Sequence edits to a nanobody modelled against a DUF35 protein

The target was a DUF35 domain-containing protein from Chloroflexota, possibly a single domain of it: MAEYDKQLPLITASNRPFWAAAKRHELVVYKCLNCGSAYLQDSDCTTCGGPRMAWVRASGRGRVFTFCVFHQAFHPAWKGDIPYNVAYVKLDEGPLLVSNIVGCERGDISIGMPVEVVFEDITAEVTLPKFRPVK

The starting binder was this nanobody, numbered sequentially along the chain: QVQLQESGGGLVQPGGSLRLSCAASGFTSSDFMDSWVRQAPGEGREWVSSIFSKSGSTYYADSVKGRFTIARDNVKNTLYLLMDSLKSDDTAVYYCARVEGFPFMSASWGQGTQVTVSS

Modelled complex:
Amino acid sequence: MAEYDKQLPLITASNRPFWAAAKRHELVVYKCLNCGSAYLQDSDCTTCGGPRMAWVRASGRGRVFTFCVFHQAFHPAWKGDIPYNVAYVKLDEGPLLVSNIVGCERGDISIGMPVEVVFEDITAEVTLPKFRPVK
Amino acid sequence: QVQLQESGGGLVQPGGSLRLSCAASGFTSSDFMDSWVRQAPGEGREWVSSIFSKSGSTYYADSVKGRFTIARDNVKNTLYLLMDSLKSDDTAVYYCARVEGFPFMSASWGQGTQVTVSS
Repeated sequence: MAEYDKQLPLITASNRPFWAAAKRHELVVYKCLNCGSAYLQDSDCTTCGGPRMAWVRASGRGRVFTFCVFHQAFHPAWKGDIPYNVAYVKLDEGPLLVSNIVGCERGDISIGMPVEVVFEDITAEVTLPKFRPVK
Repeated sequence: QVQLQESGGGLVQPGGSLRLSCAASGFTSSDFMDSWVRQAPGEGREWVSSIFSKSGSTYYADSVKGRFTIARDNVKNTLYLLMDSLKSDDTAVYYCARVEGFPFMSASWGQGTQVTVSS
């Protein structure tokens, strides 16, 4: 049995549909049906105030908004993963999702780089959306 | 739920110093990463520095190492960026951001504070 010893995401009533979709290997966003603003959790639209919101399937694509590469472990569980990156991925739908870029060398990551979601099953209940470069 | 407000920006001469503050309010977990990110006119957003709440570990972009210091006051729930030896290249809007439940949550971030370095 592979033990996942890194911190798990905080799943709440407001973001549970996001994580349930991730377990199905789907990326979803919570979209305002009036103005199109999108979020990663249940909320009222902060752009127009409209109450009509829905979870909708996202494209799974985005671009690296910014990123950093850590050469020291911030937590003992990450010691085997250094150097590792933390990337803010701006989804095509608008929200920023903090994740890791996989499937490339750390020196190949750049701001604005197009990426697509890839899902990593880590526990029976949690699947992580990670991102890889789009060729 | 967490709300972030930057302050401390301004106009400064090259070689000068500034301290930016980011006050956090609202509910947050005890395990988070705070970051400073900057955006110069016509540029993408460049990560500047991060600090992890649990370990206290700090990280810096190569462009600011040795000149900038990130710190937190956990009692006041306030993030700082101490900027020394400022250069014209440091001119940007500086944003603070917080990621709770690292690594897989949306960032909360502020509206930014302008730093201008010119003679």

All structures and effects on binding were computed rather than measured, and the predictions may be mistaken.

The first trial, F102L/P103Y in the binder's CDR3, was predicted to be neutral. Leu102 kept the phenylalanine's contact with target Phe74 but traded target Val86 for Gln7. Where Pro103 had only grazed the surface, Tyr103 lay against target Gln7, Leu8, Pro9 and Trp78. The added contact brought no net gain, and the starting design remained the incumbent.

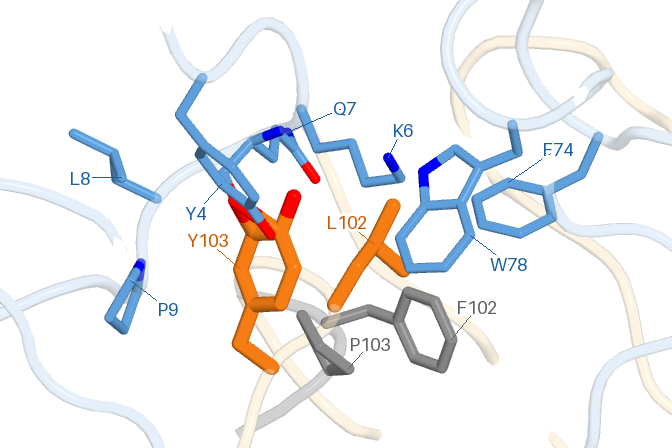
F102L/P103Y near target Gln7, Leu8, Pro9, Phe74 and Trp78, with old side chains gray, new ones orange and target residues blue. Dashes in these pictures mark polar contacts in a single prediction; the text counts only contacts that most of the models share.

S35K, in CDR1, was computed to be strongly unfavorable. Binder Ser35 had lightly touched Tyr88 on a target strand, and the lysine variant could not be placed reliably. A long, charged side chain was probably hard to accommodate beside that ring.

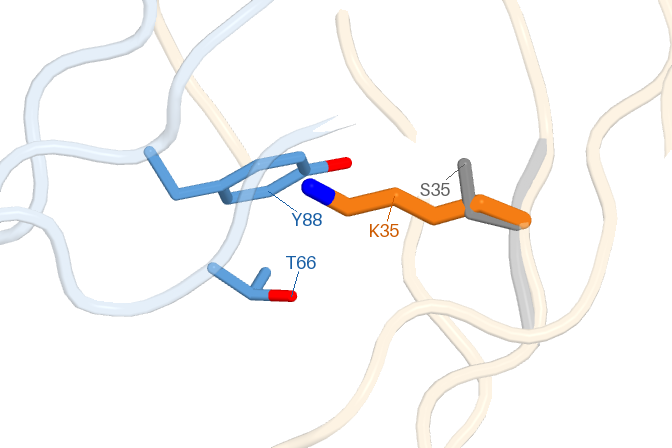
S35K laid onto the earlier design's pose, with target Thr66 and Tyr88.

The CDR3 pair F102G/M105G was predicted to be beneficial and became the incumbent. Gly102 gave up packing against target Phe74 and Val86, while Gly105 preserved the backbone hydrogen bond to target Val98. Binder Pro103 and Ser57 now met target Phe74, and binder Ser35 hydrogen-bonded to target Tyr88, although some packing on target Tyr88 and Trp19 was lost. Removing bulk may have let the loop settle differently, but neither edit was tested alone.

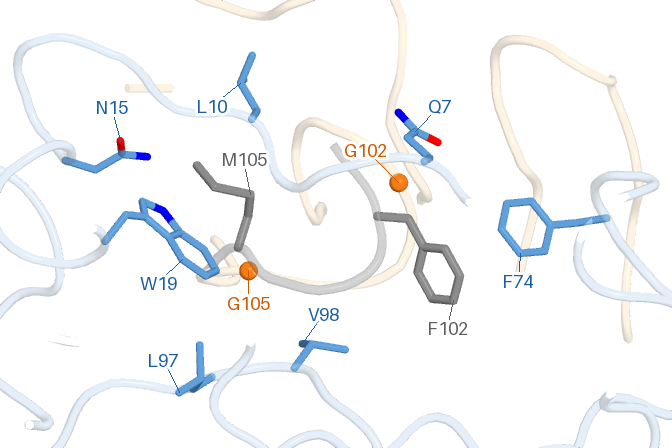
F102G/M105G with target Gln7, Trp19, Phe74, Leu97 and Val98.

P103L/F104Y, between the new glycines, was computed to be favorable and was carried forward. Leu103 retained the proline's contacts with target Phe74 and Val86 and added Trp78, a hydrophobic group well suited to leucine. Tyr104 left target Trp78, stayed against Ser99 and Asn100, and reached Leu128 and Lys130. It also hydrogen-bonded to target Asn100 and, backbone to backbone, to Val98. Both edits plausibly contributed.

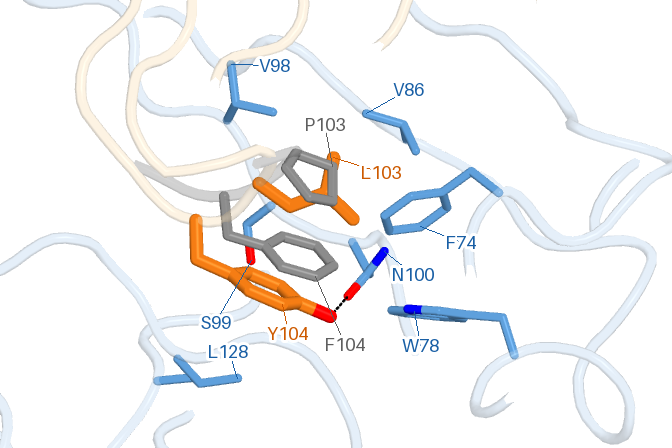
P103L/F104Y among target Phe74, Trp78, Val86, Asn100 and Leu128.

Combining CDR2 and CDR3 edits, S55Y/L103Q was predicted to be neutral and was not kept. Tyr55 turned a marginal contact into packing against target Phe74 and His75, with a hydrogen bond to the histidine. Gln103 only brushed the hydrophobic group that leucine had engaged, and binder Gly101 and Tyr104 lost their backbone hydrogen bonds. A gain in one loop may have offset a loss in the other.

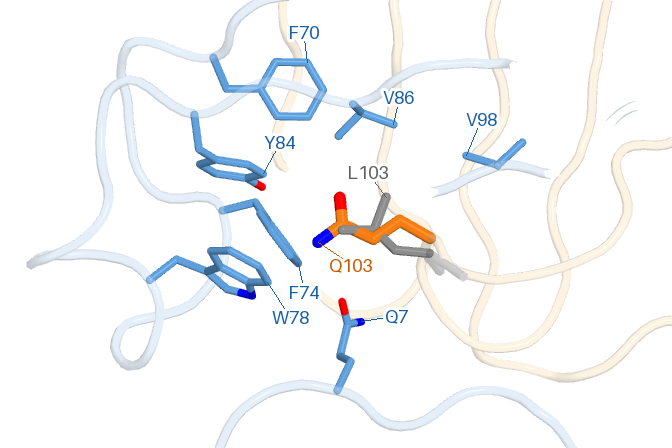
L103Q with target Phe70, Phe74, Trp78, Tyr84 and Val86.

S35M/G101Y, spanning CDR1 and CDR3, was predicted to be strongly deleterious. Met35 replaced the hydrogen bond to target Tyr88 with packing, and Tyr101 lost the glycine's backbone bond to target Gln7. Backbone bonds from binder Tyr104 and Ala107 to target Val98 and Leu96 also disappeared, suggesting that the added bulk disturbed the pairing of CDR3 with that strand.

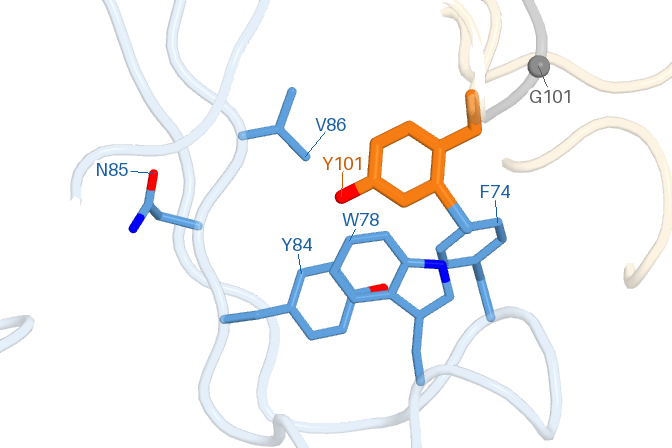
G101Y with the old binder laid onto the new pose, showing target Phe74, Trp78, Tyr84 and Val86.

Within CDR3, L103Y/G105L was computed to be highly unfavorable. The incumbent had used these positions for hydrophobic packing and the backbone bond to target Val98, but the variant had no dependable binding geometry. Enlarging both together may have crowded the loop, though no contacts were available to confirm this.

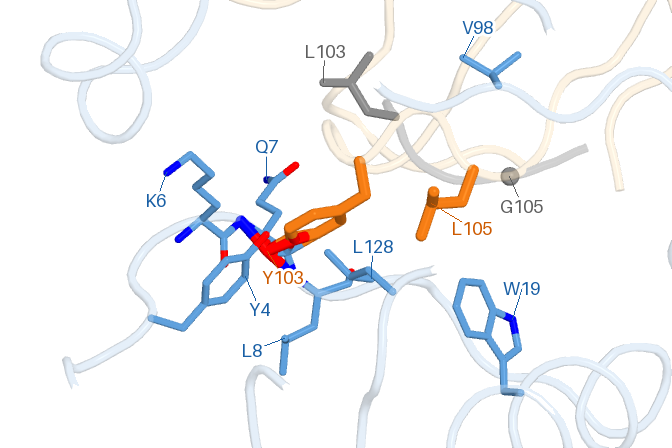
L103Y/G105L with target Gln7, Leu8, Trp19, Val98 and Leu128.

The CDR3 edits V99L/Y104L were predicted to be deleterious. Leu99 touched target Val98 as valine had. Leu104 held on to target Ser99 and Leu128 but lost the tyrosine's hydrogen bonds and its packing on Asn100 and Lys130. Binder Ser35 and Tyr59 also lost hydrogen bonds, and new packing by binder Trp47 apparently did not compensate.

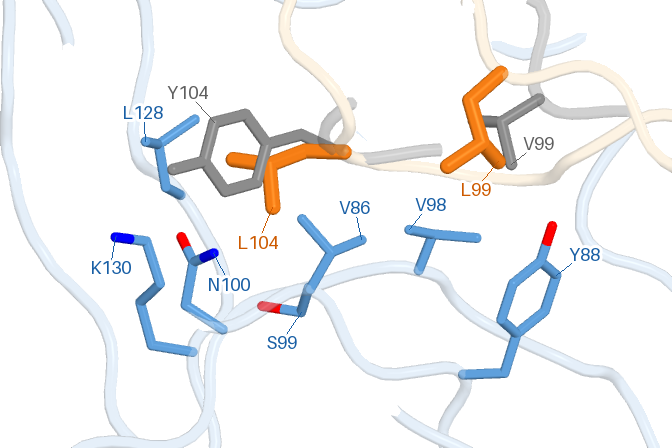
V99L/Y104L beside target Val98, Ser99, Asn100, Leu128 and Lys130.

For S35M/G101S, the effect was computed to be strongly unfavorable. Met35 again rested on target Tyr88 without a hydrogen bond, and Ser101 exchanged the backbone bond to target Gln7 for contact with Leu10. Binder Trp47, Tyr59 and Tyr104 lost hydrogen bonds as well. The large penalty in both Met35 variants cast suspicion on methionine, although both had also replaced Gly101.

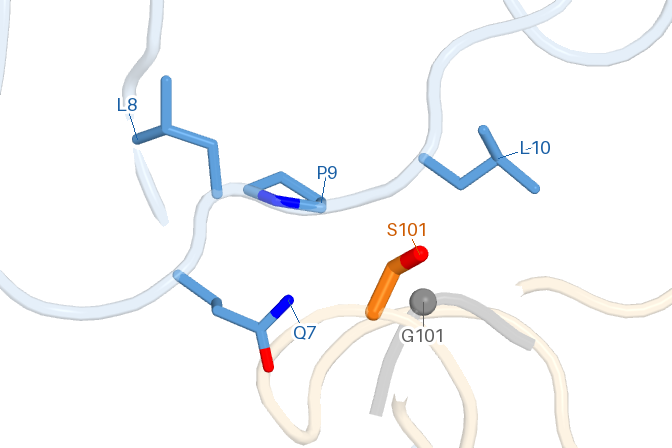
G101S alongside target Gln7, Leu8, Pro9 and Leu10.

S50D/Y104N, in CDR2 and CDR3, was predicted to be severely deleterious. Asp50 pressed against target Phe70, which serine had scarcely reached, probably placing a charge in nonpolar surroundings. Asn104 hydrogen-bonded to target Ser99 and the Pro129 backbone but gave up the tyrosine's contacts with Val98, Asn100 and Lys130. The bond from binder Ser35 to target Tyr88 was also lost.

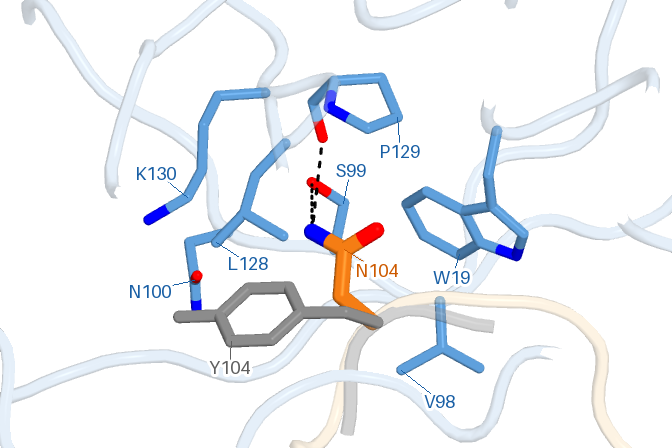
Y104N with target Ser99, Asn100, Leu128, Pro129 and Lys130.

The CDR1 and CDR3 combination D31Y/L103N was computed to be unfavorable. Tyr31 leaned on target Gln7, where aspartate had made a hydrogen bond. Asn103 bonded to target Tyr84 and kept Val86 but no longer packed against Phe74 or Trp78. As in the Gln103 variant, binder Gly101 and Tyr104 lost backbone bonds, this time perhaps without enough compensation elsewhere.

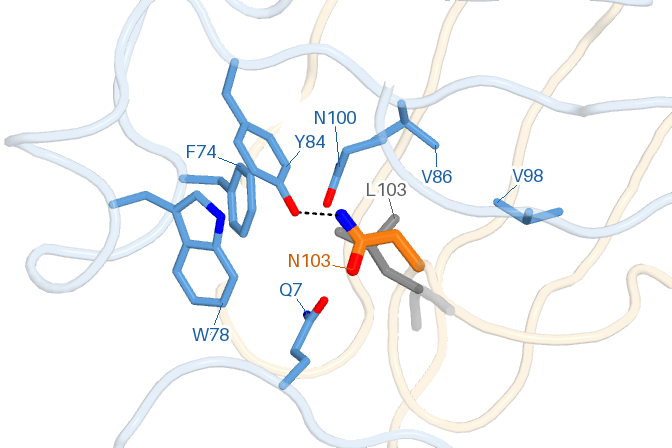
L103N among target Phe74, Trp78, Tyr84 and Val86.

S35N/G105A was predicted to be strongly deleterious. Asn35 still hydrogen-bonded to target Tyr88, and Ala105 to the target Val98 backbone, so the local contacts did not explain the penalty. In the binder framework, however, Val37 lost its packing and Trp47 its backbone bond with target Thr66. Even modest enlargements may have shifted how the nanobody sat.

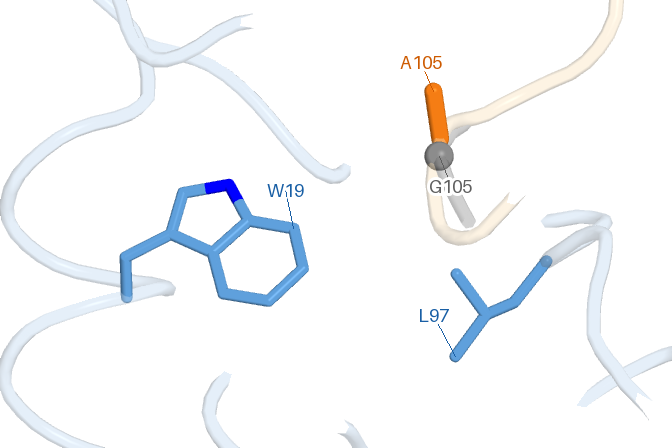
G105A next to target Trp19 and Leu97.

In CDR3, E100D/Y104F was computed to be unfavorable. Binder residue 100 only skimmed target Leu10 as either acid. Phe104 reproduced the tyrosine's packing and added target Trp78, but lacked the hydrogen bonds to Asn100 and Val98. This suggested a role for the tyrosine hydroxyl, although an effect of Asp100 could not be excluded.

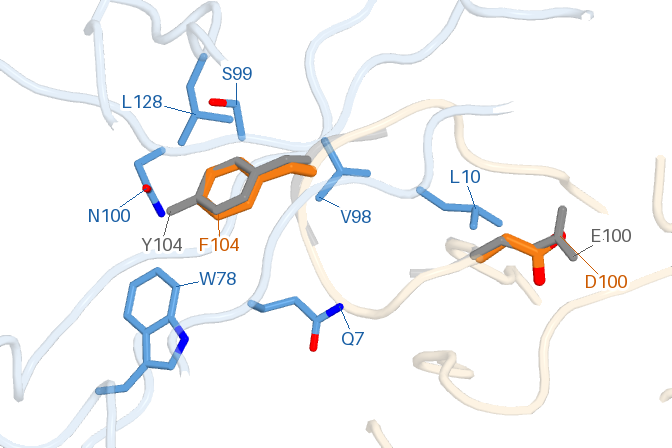
E100D/Y104F with target Leu10, Trp78, Ser99, Asn100 and Leu128.

The single edit G101L was predicted to be deleterious. Leu101 kept the backbone bond to target Gln7, but binder Trp47 moved its packing from target Phe70 to Phe67, Val86 and Tyr88. Binder Ser35 lost its bond to target Tyr88, and binder Val37 its contact with target Thr66. Glycine's small size or flexibility probably helped position the wider interface.

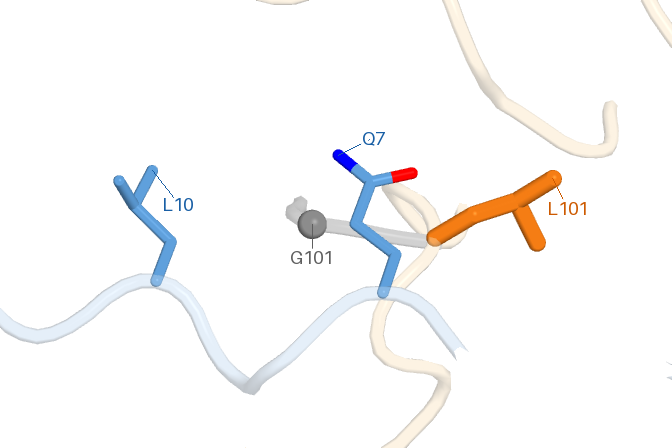
G101L near target Gln7 and Leu10.

Y59T/G105D, in CDR2 and CDR3, was computed to be unfavorable. Binder Tyr59 had packed against target Phe70, Gln72 and Phe74 and hydrogen-bonded to the loop backbone from Gln72 to Phe74, whereas the shorter threonine retained only Phe70. Asp105 preserved the backbone bond to target Val98, but binder Leu103 lost target Phe74. Reduced coverage of that loop was a likely contributor.

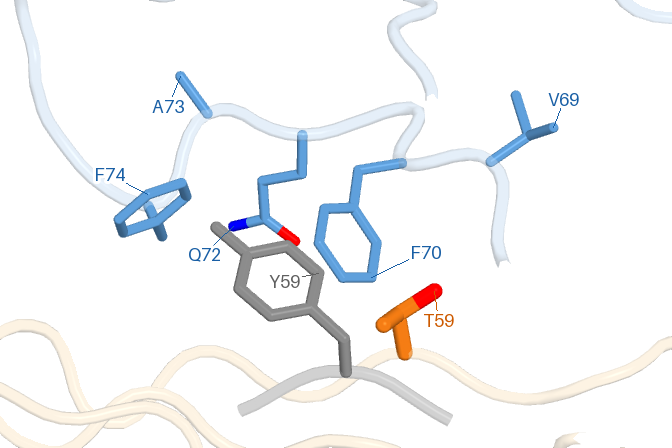
Y59T with target Phe70, Gln72, Ala73 and Phe74.

Together, the CDR3 edits A97P/G105A were predicted to be deleterious. Pro97 made fuller contact with target Tyr88 than alanine had, and Ala105 maintained the bond to target Val98, but binder Gly101 lost its bond to target Gln7. Either proline's rigidity or the added methyl at position 105 could have strained the loop.

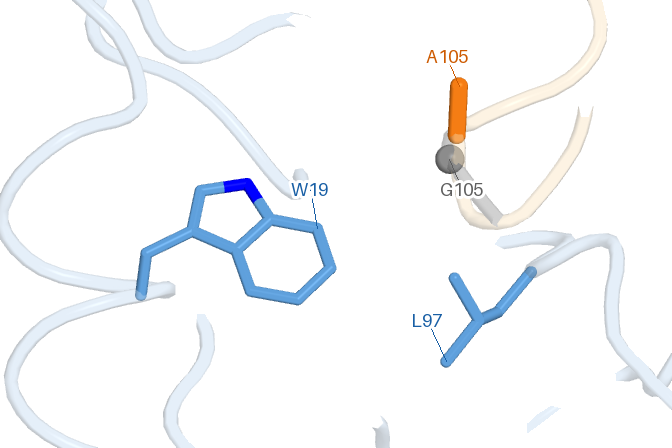
G105A shown with target Trp19 and Leu97.

S106E, in CDR3, was predicted to be beneficial and gave a new incumbent. Serine had simply rested against target Leu40, while glutamate kept that contact and added a hydrogen bond to the Leu40 backbone. The gain belonged to this edit alone, probably because the longer side chain brought an acceptor within reach of the target loop.

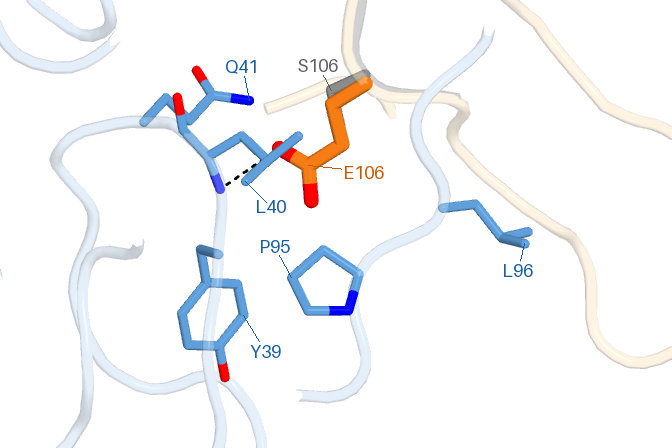
S106E beside target Tyr39, Leu40, Gln41, Pro95 and Leu96.

Against that incumbent, Y104L/E106S was computed to be strongly unfavorable. Leu104 packed against target Ser99, Leu128 and Lys130 but lost Asn100, and the return to Ser106 removed the bond to target Leu40. Binder Ser35 also lost its bond to target Tyr88, and binder Tyr59 its hold on target Phe74. Removing the tyrosine probably compounded the cost of undoing the previous gain.

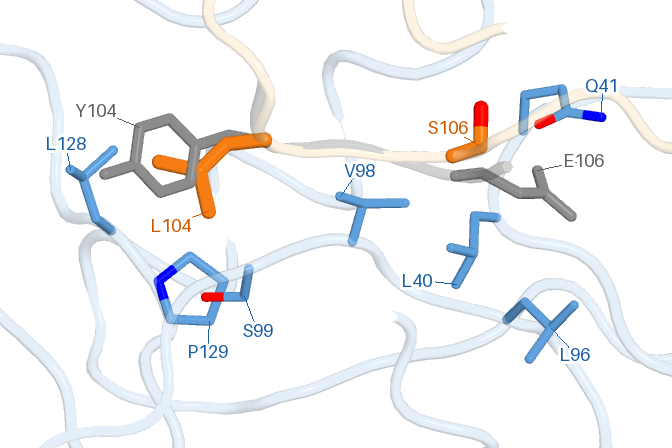
Y104L/E106S with target Leu40, Gln41, Ser99 and Leu128.

The best design overall carried F102G/P103L/F104Y/M105G/S106E, had a confidently modelled interface and was computed to be far more favorable than the start: QVQLQESGGGLVQPGGSLRLSCAASGFTSSDFMDSWVRQAPGEGREWVSSIFSKSGSTYYADSVKGRFTIARDNVKNTLYLLMDSLKSDDTAVYYCARVEGGLYGEASWGQGTQVTVSS

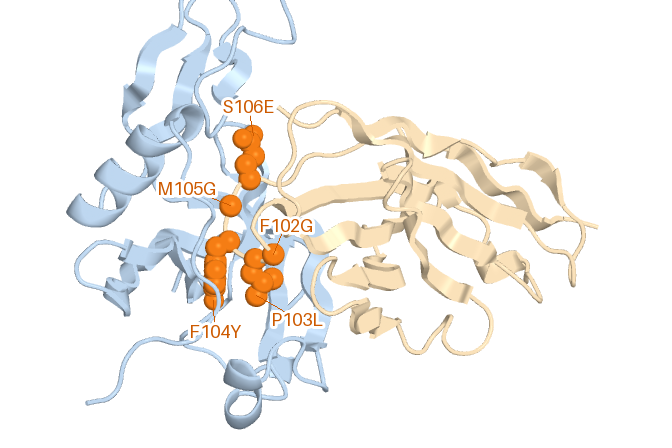
The whole final complex, with the target pale blue, the binder pale orange and side chains that differ from the start as orange spheres.

The predictions favored a binder whose CDR3 paired with the target strand at Val98 and Leu96 through the backbones of binder Gly105 and Ala107. Around that pairing, they favored a hydrophobic leucine at 103 against target Phe74 and Val86, a tyrosine at 104 that both packed and hydrogen-bonded to target Asn100, and a glutamate at 106 reaching the target Leu40 backbone. Outside CDR3, the small, polar Ser35 bonded to target Tyr88, and the binder aromatics Trp47, Phe52 and Tyr59 together covered target Phe70 and Phe74. Binder Arg45 and Trp109 rested on target Phe65, though these, like Trp47 and Phe52, were never varied.

The predictions also favored glycine at binder positions 101, 102 and 105. They argued against enlarging residues 35, 101 or 105, placing a charge at 50, shortening Tyr59 or replacing Tyr104, and polar amides at 103 offered no advantage. Apart from S35K, G101L and S106E, these preferences rested on paired edits and were correspondingly less certain.